# Side-chain changes in a minibinder against a Cytophagia NifU-domain protein

A loop cysteine, set between a methionine and a glycine, was the most distinctive residue of the target site. The target was the NIF system FeS cluster assembly NifU N-terminal domain-containing protein from Cytophagia, and the binder was a 68-residue helical minibinder. All structures and binding effects described here were computed, not measured.

Target sequence: MNERLKSLYQTVILQKSREDKYVGKLNDFSLEFRAYNPMCGDQFDLQILIEDNSFKCLKYSGSGCSISRASAAVLCEHLQGVELDTVRQKVELFLELVDADSDKQPEELTDDENLLAFAAAREFPERKTCADLSWKELLNQLDTLNQS

Starting binder: SREERIAELKRRANEVFDEHMALDPGSFDFAREHGLKIADTPRAFMPGLEALEDQILANNAEASRLEQ

The two are predicted to dock like this:
Amino acid sequence: MNERLKSLYQTVILQKSREDKYVGKLNDFSLEFRAYNPMCGDQFDLQILIEDNSFKCLKYSGSGCSISRASAAVLCEHLQGVELDTVRQKVELFLELVDADSDKQPEELTDDENLLAFAAAREFPERKTCADLSWKELLNQLDTLNQS
Amino acid sequence: SREERIAELKRRANEVFDEHMALDPGSFDFAREHGLKIADTPRAFMPGLEALEDQILANNAEASRLEQ
């Protein structure tokens, strides 16, 4: 593992997993869904308010390992204020970032250290399912939202 | 040397991180070892995790400071 990525993985994961800025519930929301991993039991509820064709407010609640908590927190932070068309692009970028089969190096995909940290999951398949849990479910929800 | 100190801090952080991952109740290894689902294992069950987290963060922060 790249020493920079290993250090980012340790520091970013632990810092974001301990942050409570996005922990909680929204009074009003446009979208609510549950991200659940039956293999490890990680479970998070996400609530998103959509206004002016953008993700206006995001919150998550639930429980899981440090990696899945950190990933949910980064999702809320990274997608804050983002237009819906761009949200899908950012979700797909994150999913490629943690995909060991991608032919792009993580640094080719992003310069954001809070995202780069999760690229270490490429070397740990069990951690990939923790890292991408909330993002995969959001992608499914975006497909449903477009159909409603 | 400065380089040797940085390497030692990173080595120590990795060592403590391995211990943390083995004890994190959300980890697959802990759940399998105790016959538990990770979601049913509260963090309060594993005392000392916060102290390990503090050690990891402190060692990596000092290493980063020395690299500047």

Each trial changed the best design so far, called the incumbent, and was compared with it.

## 1. H20Q

Glutamine replaced H20 in binder helix 1. The starting design could not be placed reliably on the target, so the histidine had no assignable contacts. Predicted affinity decreased, and the change was dropped. The variant also lacked a dependable placement, leaving the loss unexplained.

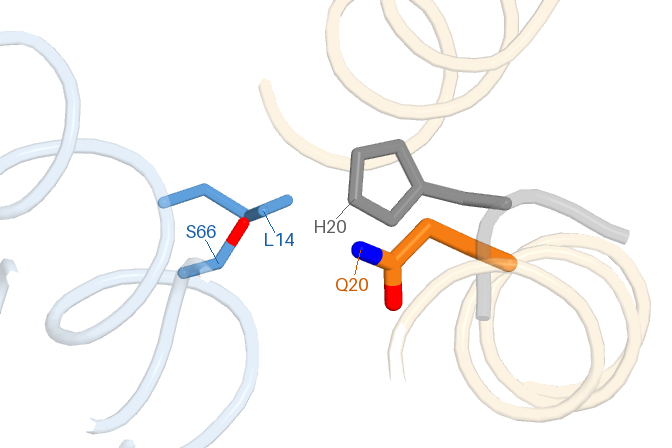
H20Q is shown with the old side chain in gray, the new one in orange, and target L14 and S66 in blue. The close-ups each come from a single predicted structure, whose polar contacts are dashed; only those that persist from model to model count as bonds in the text.

## 2. K10Y

Binder K10, in helix 1 and likewise without known partners, became tyrosine. Predicted affinity was essentially unchanged. Exchanging a positive charge for an aromatic ring produced no clear binding mode, and the starting design remained the incumbent.

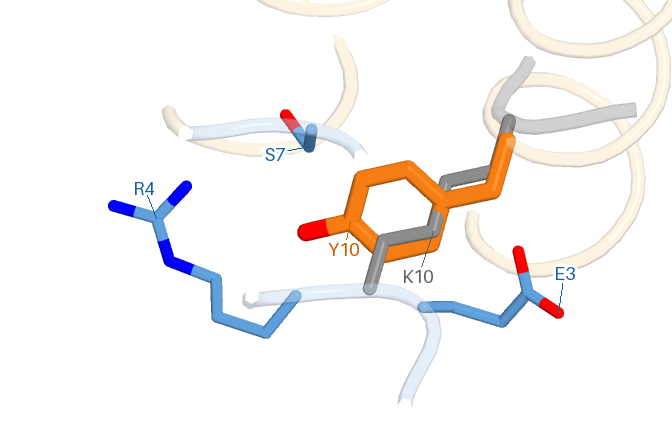
K10Y is shown with target E3, R4 and S7.

## 3. R11A

The next binder residue, R11, also had no defined contacts and was shortened to alanine. The change was predicted neither to boost nor to diminish binding and was not kept. The complex remained uncertain without the long, charged side chain.

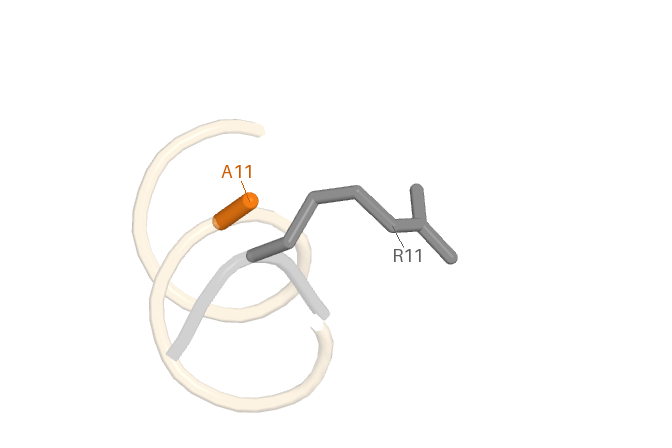
R11A is shown, with no target residue near enough to draw.

## 4. E53H/L57I

In binder helix 2, E53 became histidine and L57 became its β-branched isomer, isoleucine. Neither original residue had reliable contacts. The pair was predicted to diminish binding and was discarded. With the docking still unresolved, the loss could not be traced to any interaction or to either change.

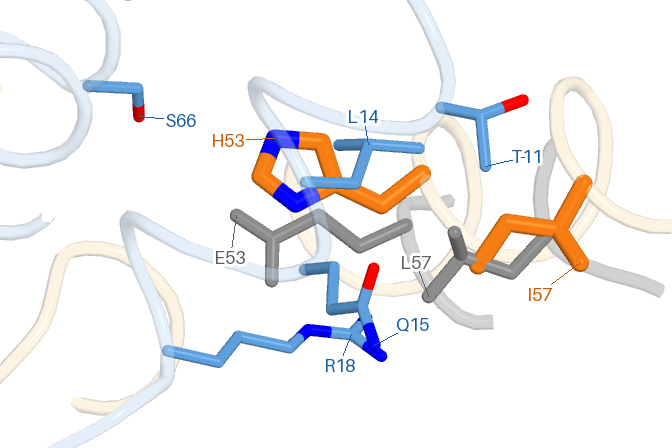
E53H/L57I is shown with target T11, L14, Q15, R18 and S66.

## 5. F28Y/P42Q

Binder F28 in helix 1 gained a hydroxyl as tyrosine, while P42 in helix 2 became glutamine. Neither had established partners beforehand. Predicted affinity increased, and the variant became the incumbent.

The binder now took a defined position. Its Y28 lay against target E126 and hydrogen-bonded to that residue's backbone, while its Q42 grazed target C40, D42 and R127. Proline cannot donate a backbone hydrogen bond, so its removal may have steadied helix 2, although this trial did not separate the two changes.

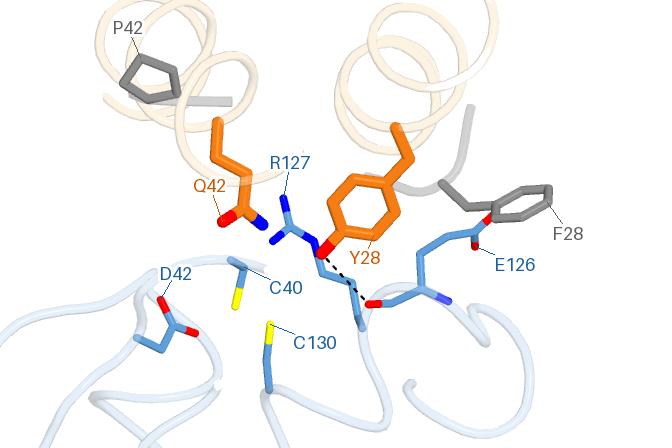
F28Y/P42Q is shown with target C40, D42, E126, R127 and C130, the old binder superimposed on the new pose.

## 6. P25Q

Glutamine replaced binder P25, a helix 1 residue with no consistent target contact. Predicted affinity increased greatly, and the change was carried forward. Q25 only brushed target E126, which seemed too little to explain so large a gain. More plausibly, removing the proline let helix 1 adopt a shape that better presented the neighboring side chains.

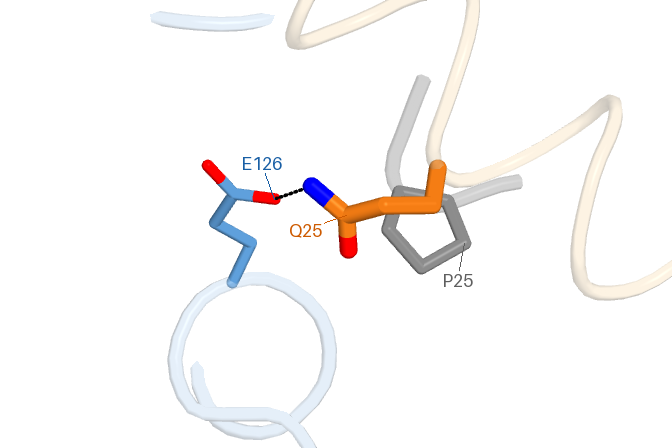
P25Q is shown with target E126.

## 7. N14L

N14 in binder helix 1, which hydrogen-bonded to target Q10, became leucine. This was predicted to diminish binding sharply, and asparagine was retained. Leucine still rested against target Q10, but its similarly sized side chain had no polar group. The target amide probably needed a hydrogen-bond partner that nonpolar contact could not replace.

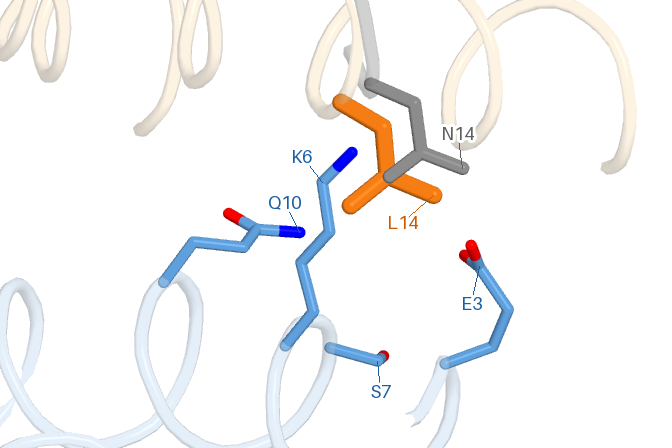
N14L is shown with target E3, K6, S7 and Q10.

## 8. Y28F

Binder Y28 was returned to phenylalanine. In the incumbent, the tyrosine lay against target E126 and R127 and hydrogen-bonded to the arginine. Predicted affinity increased, making this variant the new incumbent.

F28 kept the packing against both residues, and a salt bridge appeared elsewhere between binder E50 and target R69. The ring apparently sufficed to cover the aliphatic parts of these charged side chains, with no need for the hydroxyl. The result also pointed to P42Q as the useful change in trial 5, though that comparison had been made with P25 still present.

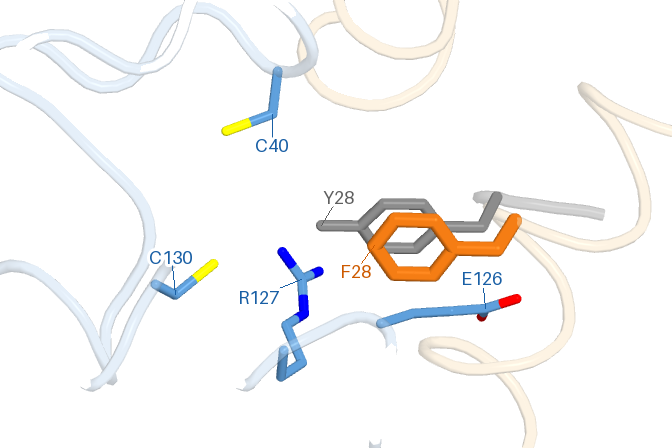
Y28F is shown with target C40, E126, R127 and C130.

## 9. D24G

Glycine replaced D24 in binder helix 1, a salt-bridge partner of target R127. Predicted affinity decreased, so the aspartate stayed.

G24 hardly reached R127, and although binder M21 gained contact with that arginine, binder F28 and Q42 lost their packing and hydrogen bond to it, respectively. The bridge from binder E50 to target R69 also disappeared. The carboxylate may have held R127 in place for its other partners, and glycine may also have loosened the helix.

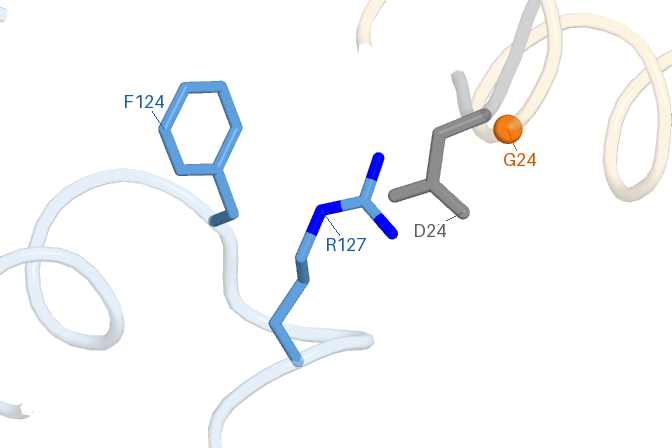
D24G is shown with target F124 and R127.

## 10. I38W

I38 in binder helix 2 sat against the target loop residues M39 and C40 and was enlarged to tryptophan. The change was predicted to diminish binding and was rejected. W38 kept contact with target M39 but lost C40, suggesting that the broad, rigid indole fitted this loop less well than a compact aliphatic group.

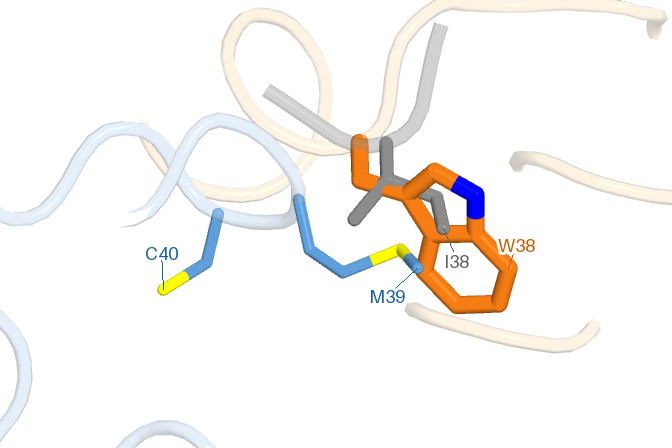
I38W is shown with target M39 and C40.

## 11. A39M

Binder A39 in helix 2 touched target C40 and shared a backbone-to-backbone hydrogen bond with target M39. When it became methionine, predicted affinity stayed about level, and the incumbent stood. The new residue preserved both interactions and reached target G41, but that extra contact brought no evident benefit.

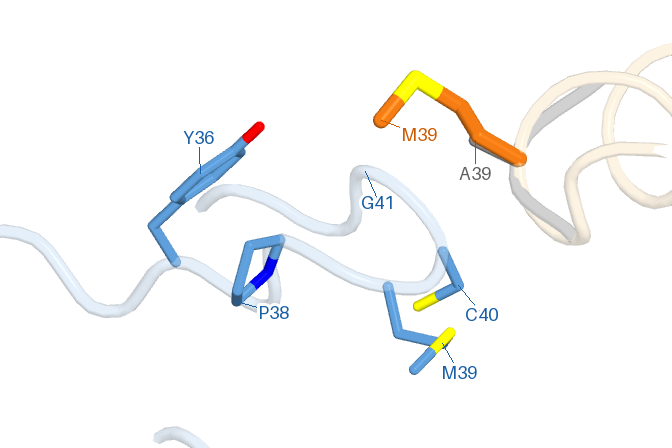
Binder change A39M is shown with target Y36, P38, M39, C40 and G41.

## 12. A39Y

The same binder alanine, with its contacts to target M39 and C40, was next changed to tyrosine. There was no appreciable shift in predicted affinity, and alanine was kept. Tyrosine maintained the backbone hydrogen bond and lay against target C40 and G41, so the position appeared to have room for a ring.

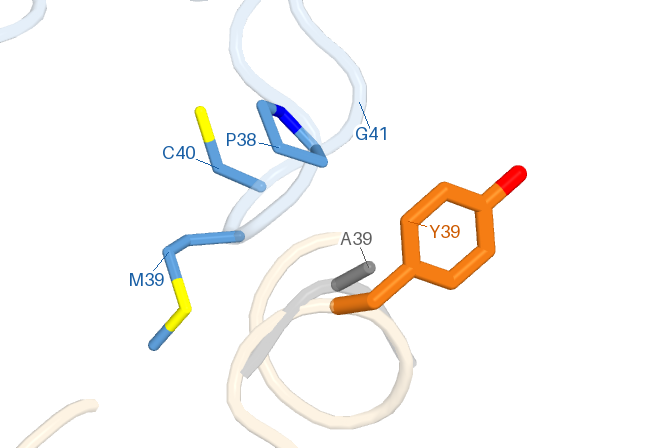
A39Y is shown with target P38, M39, C40 and G41.

## 13. A39I

Isoleucine put a β-branched side chain in place of binder A39, against the same target loop. Predicted affinity was again about the same, and the change was not adopted. The bond to target M39 persisted, along with packing against C40 and now G41. All three replacements suggested that this position worked mainly through its backbone.

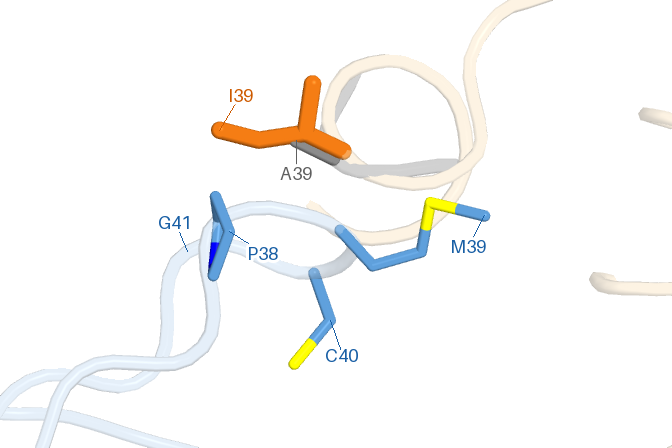
A39I is shown with target P38, M39, C40 and G41.

## 14. E53Q/L57S

In binder helix 2, E53 became glutamine and L57 became serine. The glutamate had touched target L14, formed a salt bridge with R18 and hydrogen-bonded to S66, while the leucine had covered target L14, Q15 and R18. Predicted affinity decreased steeply, and both changes were dropped.

The binder could no longer be placed with confidence. Losing a charge and a hydrophobic side chain one turn apart probably undid an anchoring patch, though their separate shares were unknown.

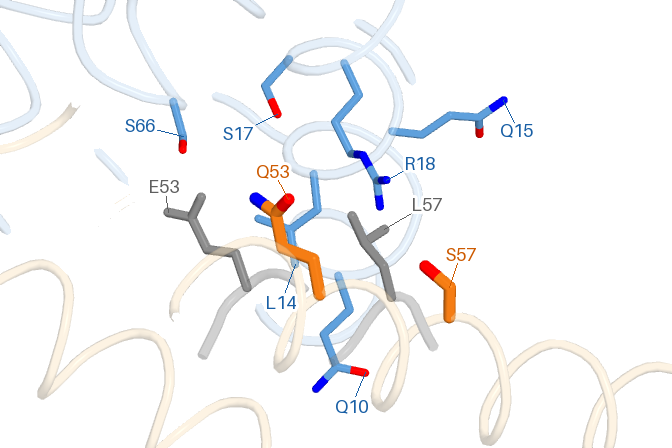
E53Q/L57S is shown with target Q10, L14, Q15, S17, R18 and S66.

## 15. M21L/E53L

Leucine replaced both binder M21, which contacted target Y9 and F124 from helix 1, and binder E53, the partner of target L14, R18 and S66. The combination was predicted to diminish binding severely and was not kept.

L21 retained only target F124, L53 retained only target L14, and binder L57 lost target Q15. Binder E50 took over the polar bonds to target R18 and S66, and binder D24 gained packing against target R127, but these did not compensate. Poorer aromatic contact at position 21, the missing carboxylate at 53, or both could have been responsible.

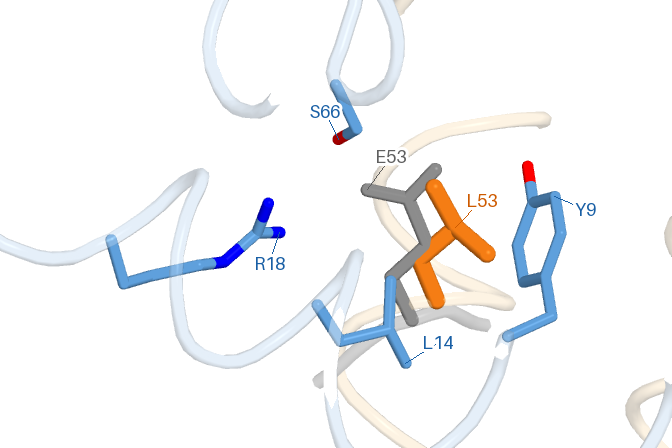
E53L is shown with target Y9, L14, R18 and S66.

## 16. M46F

M46 in binder helix 2, which rested on target C65, became phenylalanine. Predicted affinity decreased, leaving the incumbent in place.

F46 found no stable partner. Binder I38 lost target M39, and binder A39 lost both its backbone bond and its contact with target C40. New contacts joined binder Q25, F28 and K37 to target R127, C130 and G41, respectively. The rigid ring probably could not settle where flexible methionine had, shifting the binder on the site.

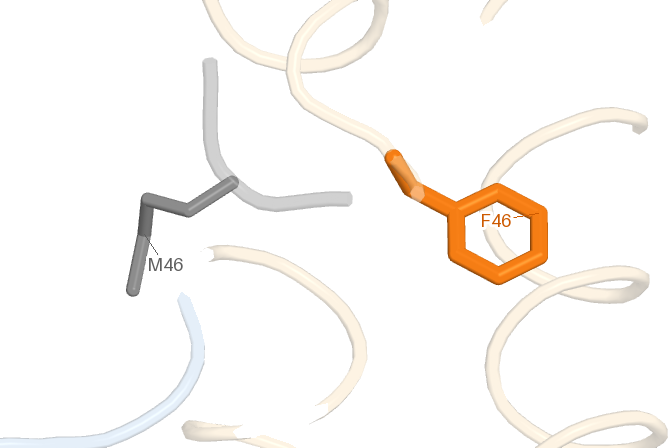
M46F is shown with the old binder superimposed on the new pose and no target residue near enough to draw.

## 17. I38N/L57T

Two hydrophobic residues of binder helix 2 were made polar: I38, against target M39 and C40, became asparagine, and L57, against target L14, Q15 and R18, became threonine. A large decrease in predicted affinity followed, and the pair was discarded.

N38 contacted only target M39, T57 merely skimmed target L14 and R18, and binder E53 lost its salt bridge to R18. Reduced hydrophobic coverage at either position may have caused the decline, and the leucine may also have helped orient the target arginine.

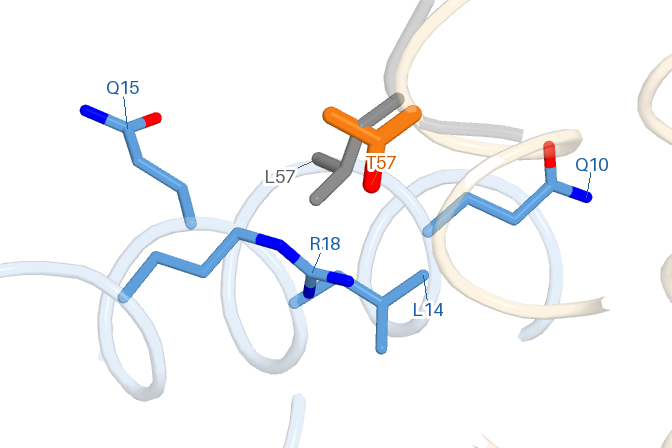
L57T is shown with target Q10, L14, Q15 and R18.

## 18. M46F/E53S

Phenylalanine again replaced binder M46, the partner of target C65, while serine replaced binder E53, which engaged target L14, R18 and S66. Together they were predicted to diminish binding greatly, and neither was retained.

S53 hydrogen-bonded to target R18 but reproduced none of the glutamate's other contacts. F46 again lacked a steady partner, and the loop contacts lost in trial 16 were lost here too. Binder Q25 gained a hydrogen bond to target R127, and binder F28 reached target C65 and C130. The drop exceeded that for M46F alone, suggesting that short, neutral serine was a poor substitute for glutamate.

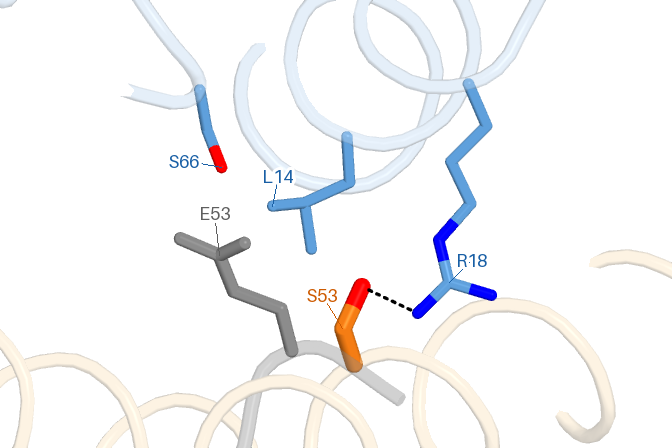
E53S is shown with target L14, R18 and S66.

## 19. E62R

Binder E62, in helix 2 and without a persistent target contact, became arginine. Predicted affinity barely moved, and the incumbent was kept. R62 made no lasting contact either, consistent with a position outside the interface where charge mattered little.

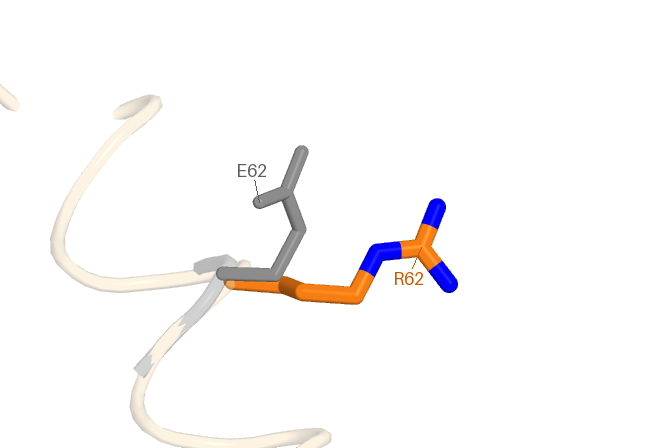
E62R is shown, with no target residue near enough to draw.

## The best design and what the target favored

The best design came from trial 8 and differed from the start by P25Q/P42Q. Its predicted affinity was far higher, and its interface was modelled with confidence.

Final binder: SREERIAELKRRANEVFDEHMALDQGSFDFAREHGLKIADTQRAFMPGLEALEDQILANNAEASRLEQ

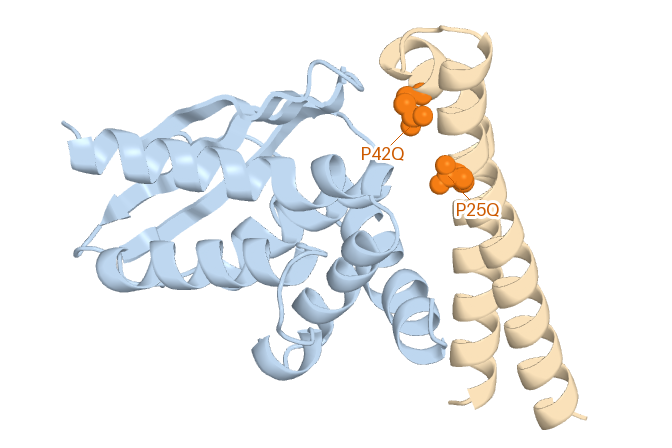
The final complex is shown with the target in pale blue, the binder in pale orange, and the side chains changed by P25Q/P42Q as orange spheres.

Along binder helix 1, the predictions favored a hydrogen-bonding amide at position 14 for target Q10, a carboxylate at 24 for target R127, and phenylalanine over tyrosine at 28, against target E126 and R127. Binder M21 spanned target Y9 and F124 but was never changed alone. Untested contacts included binder F17 against target M1, K6, Y9 and Q10, and salt bridges from binder D18 and R32 to target K6 and E126, respectively.

Along binder helix 2, they favored a compact hydrophobic residue at 38 against target M39 and C40, a backbone hydrogen bond from 39 to that loop, and flexible methionine at 46 against target C65. Glutamate at 53 and leucine at 57 appeared to anchor the binder on target L14 and R18, although the evidence came from paired changes. Binder E50 and D54 added salt bridges to target R69 and R18, respectively.

Overall, the predictions favored acidic residues facing the target's arginines, closely fitted hydrophobic groups beside them, and glutamine at binder positions 25 and 42, which in the final model hydrogen-bonded to target E126 and R127, respectively. They disfavored proline at 25 and probably 42, leucine at 14, glycine at 24, bulky rings at 38 and 46, and variants that removed the charge at 53 or the leucine at 57. Larger side chains at 39 and charge reversal at 62 were tolerated without predicted gain.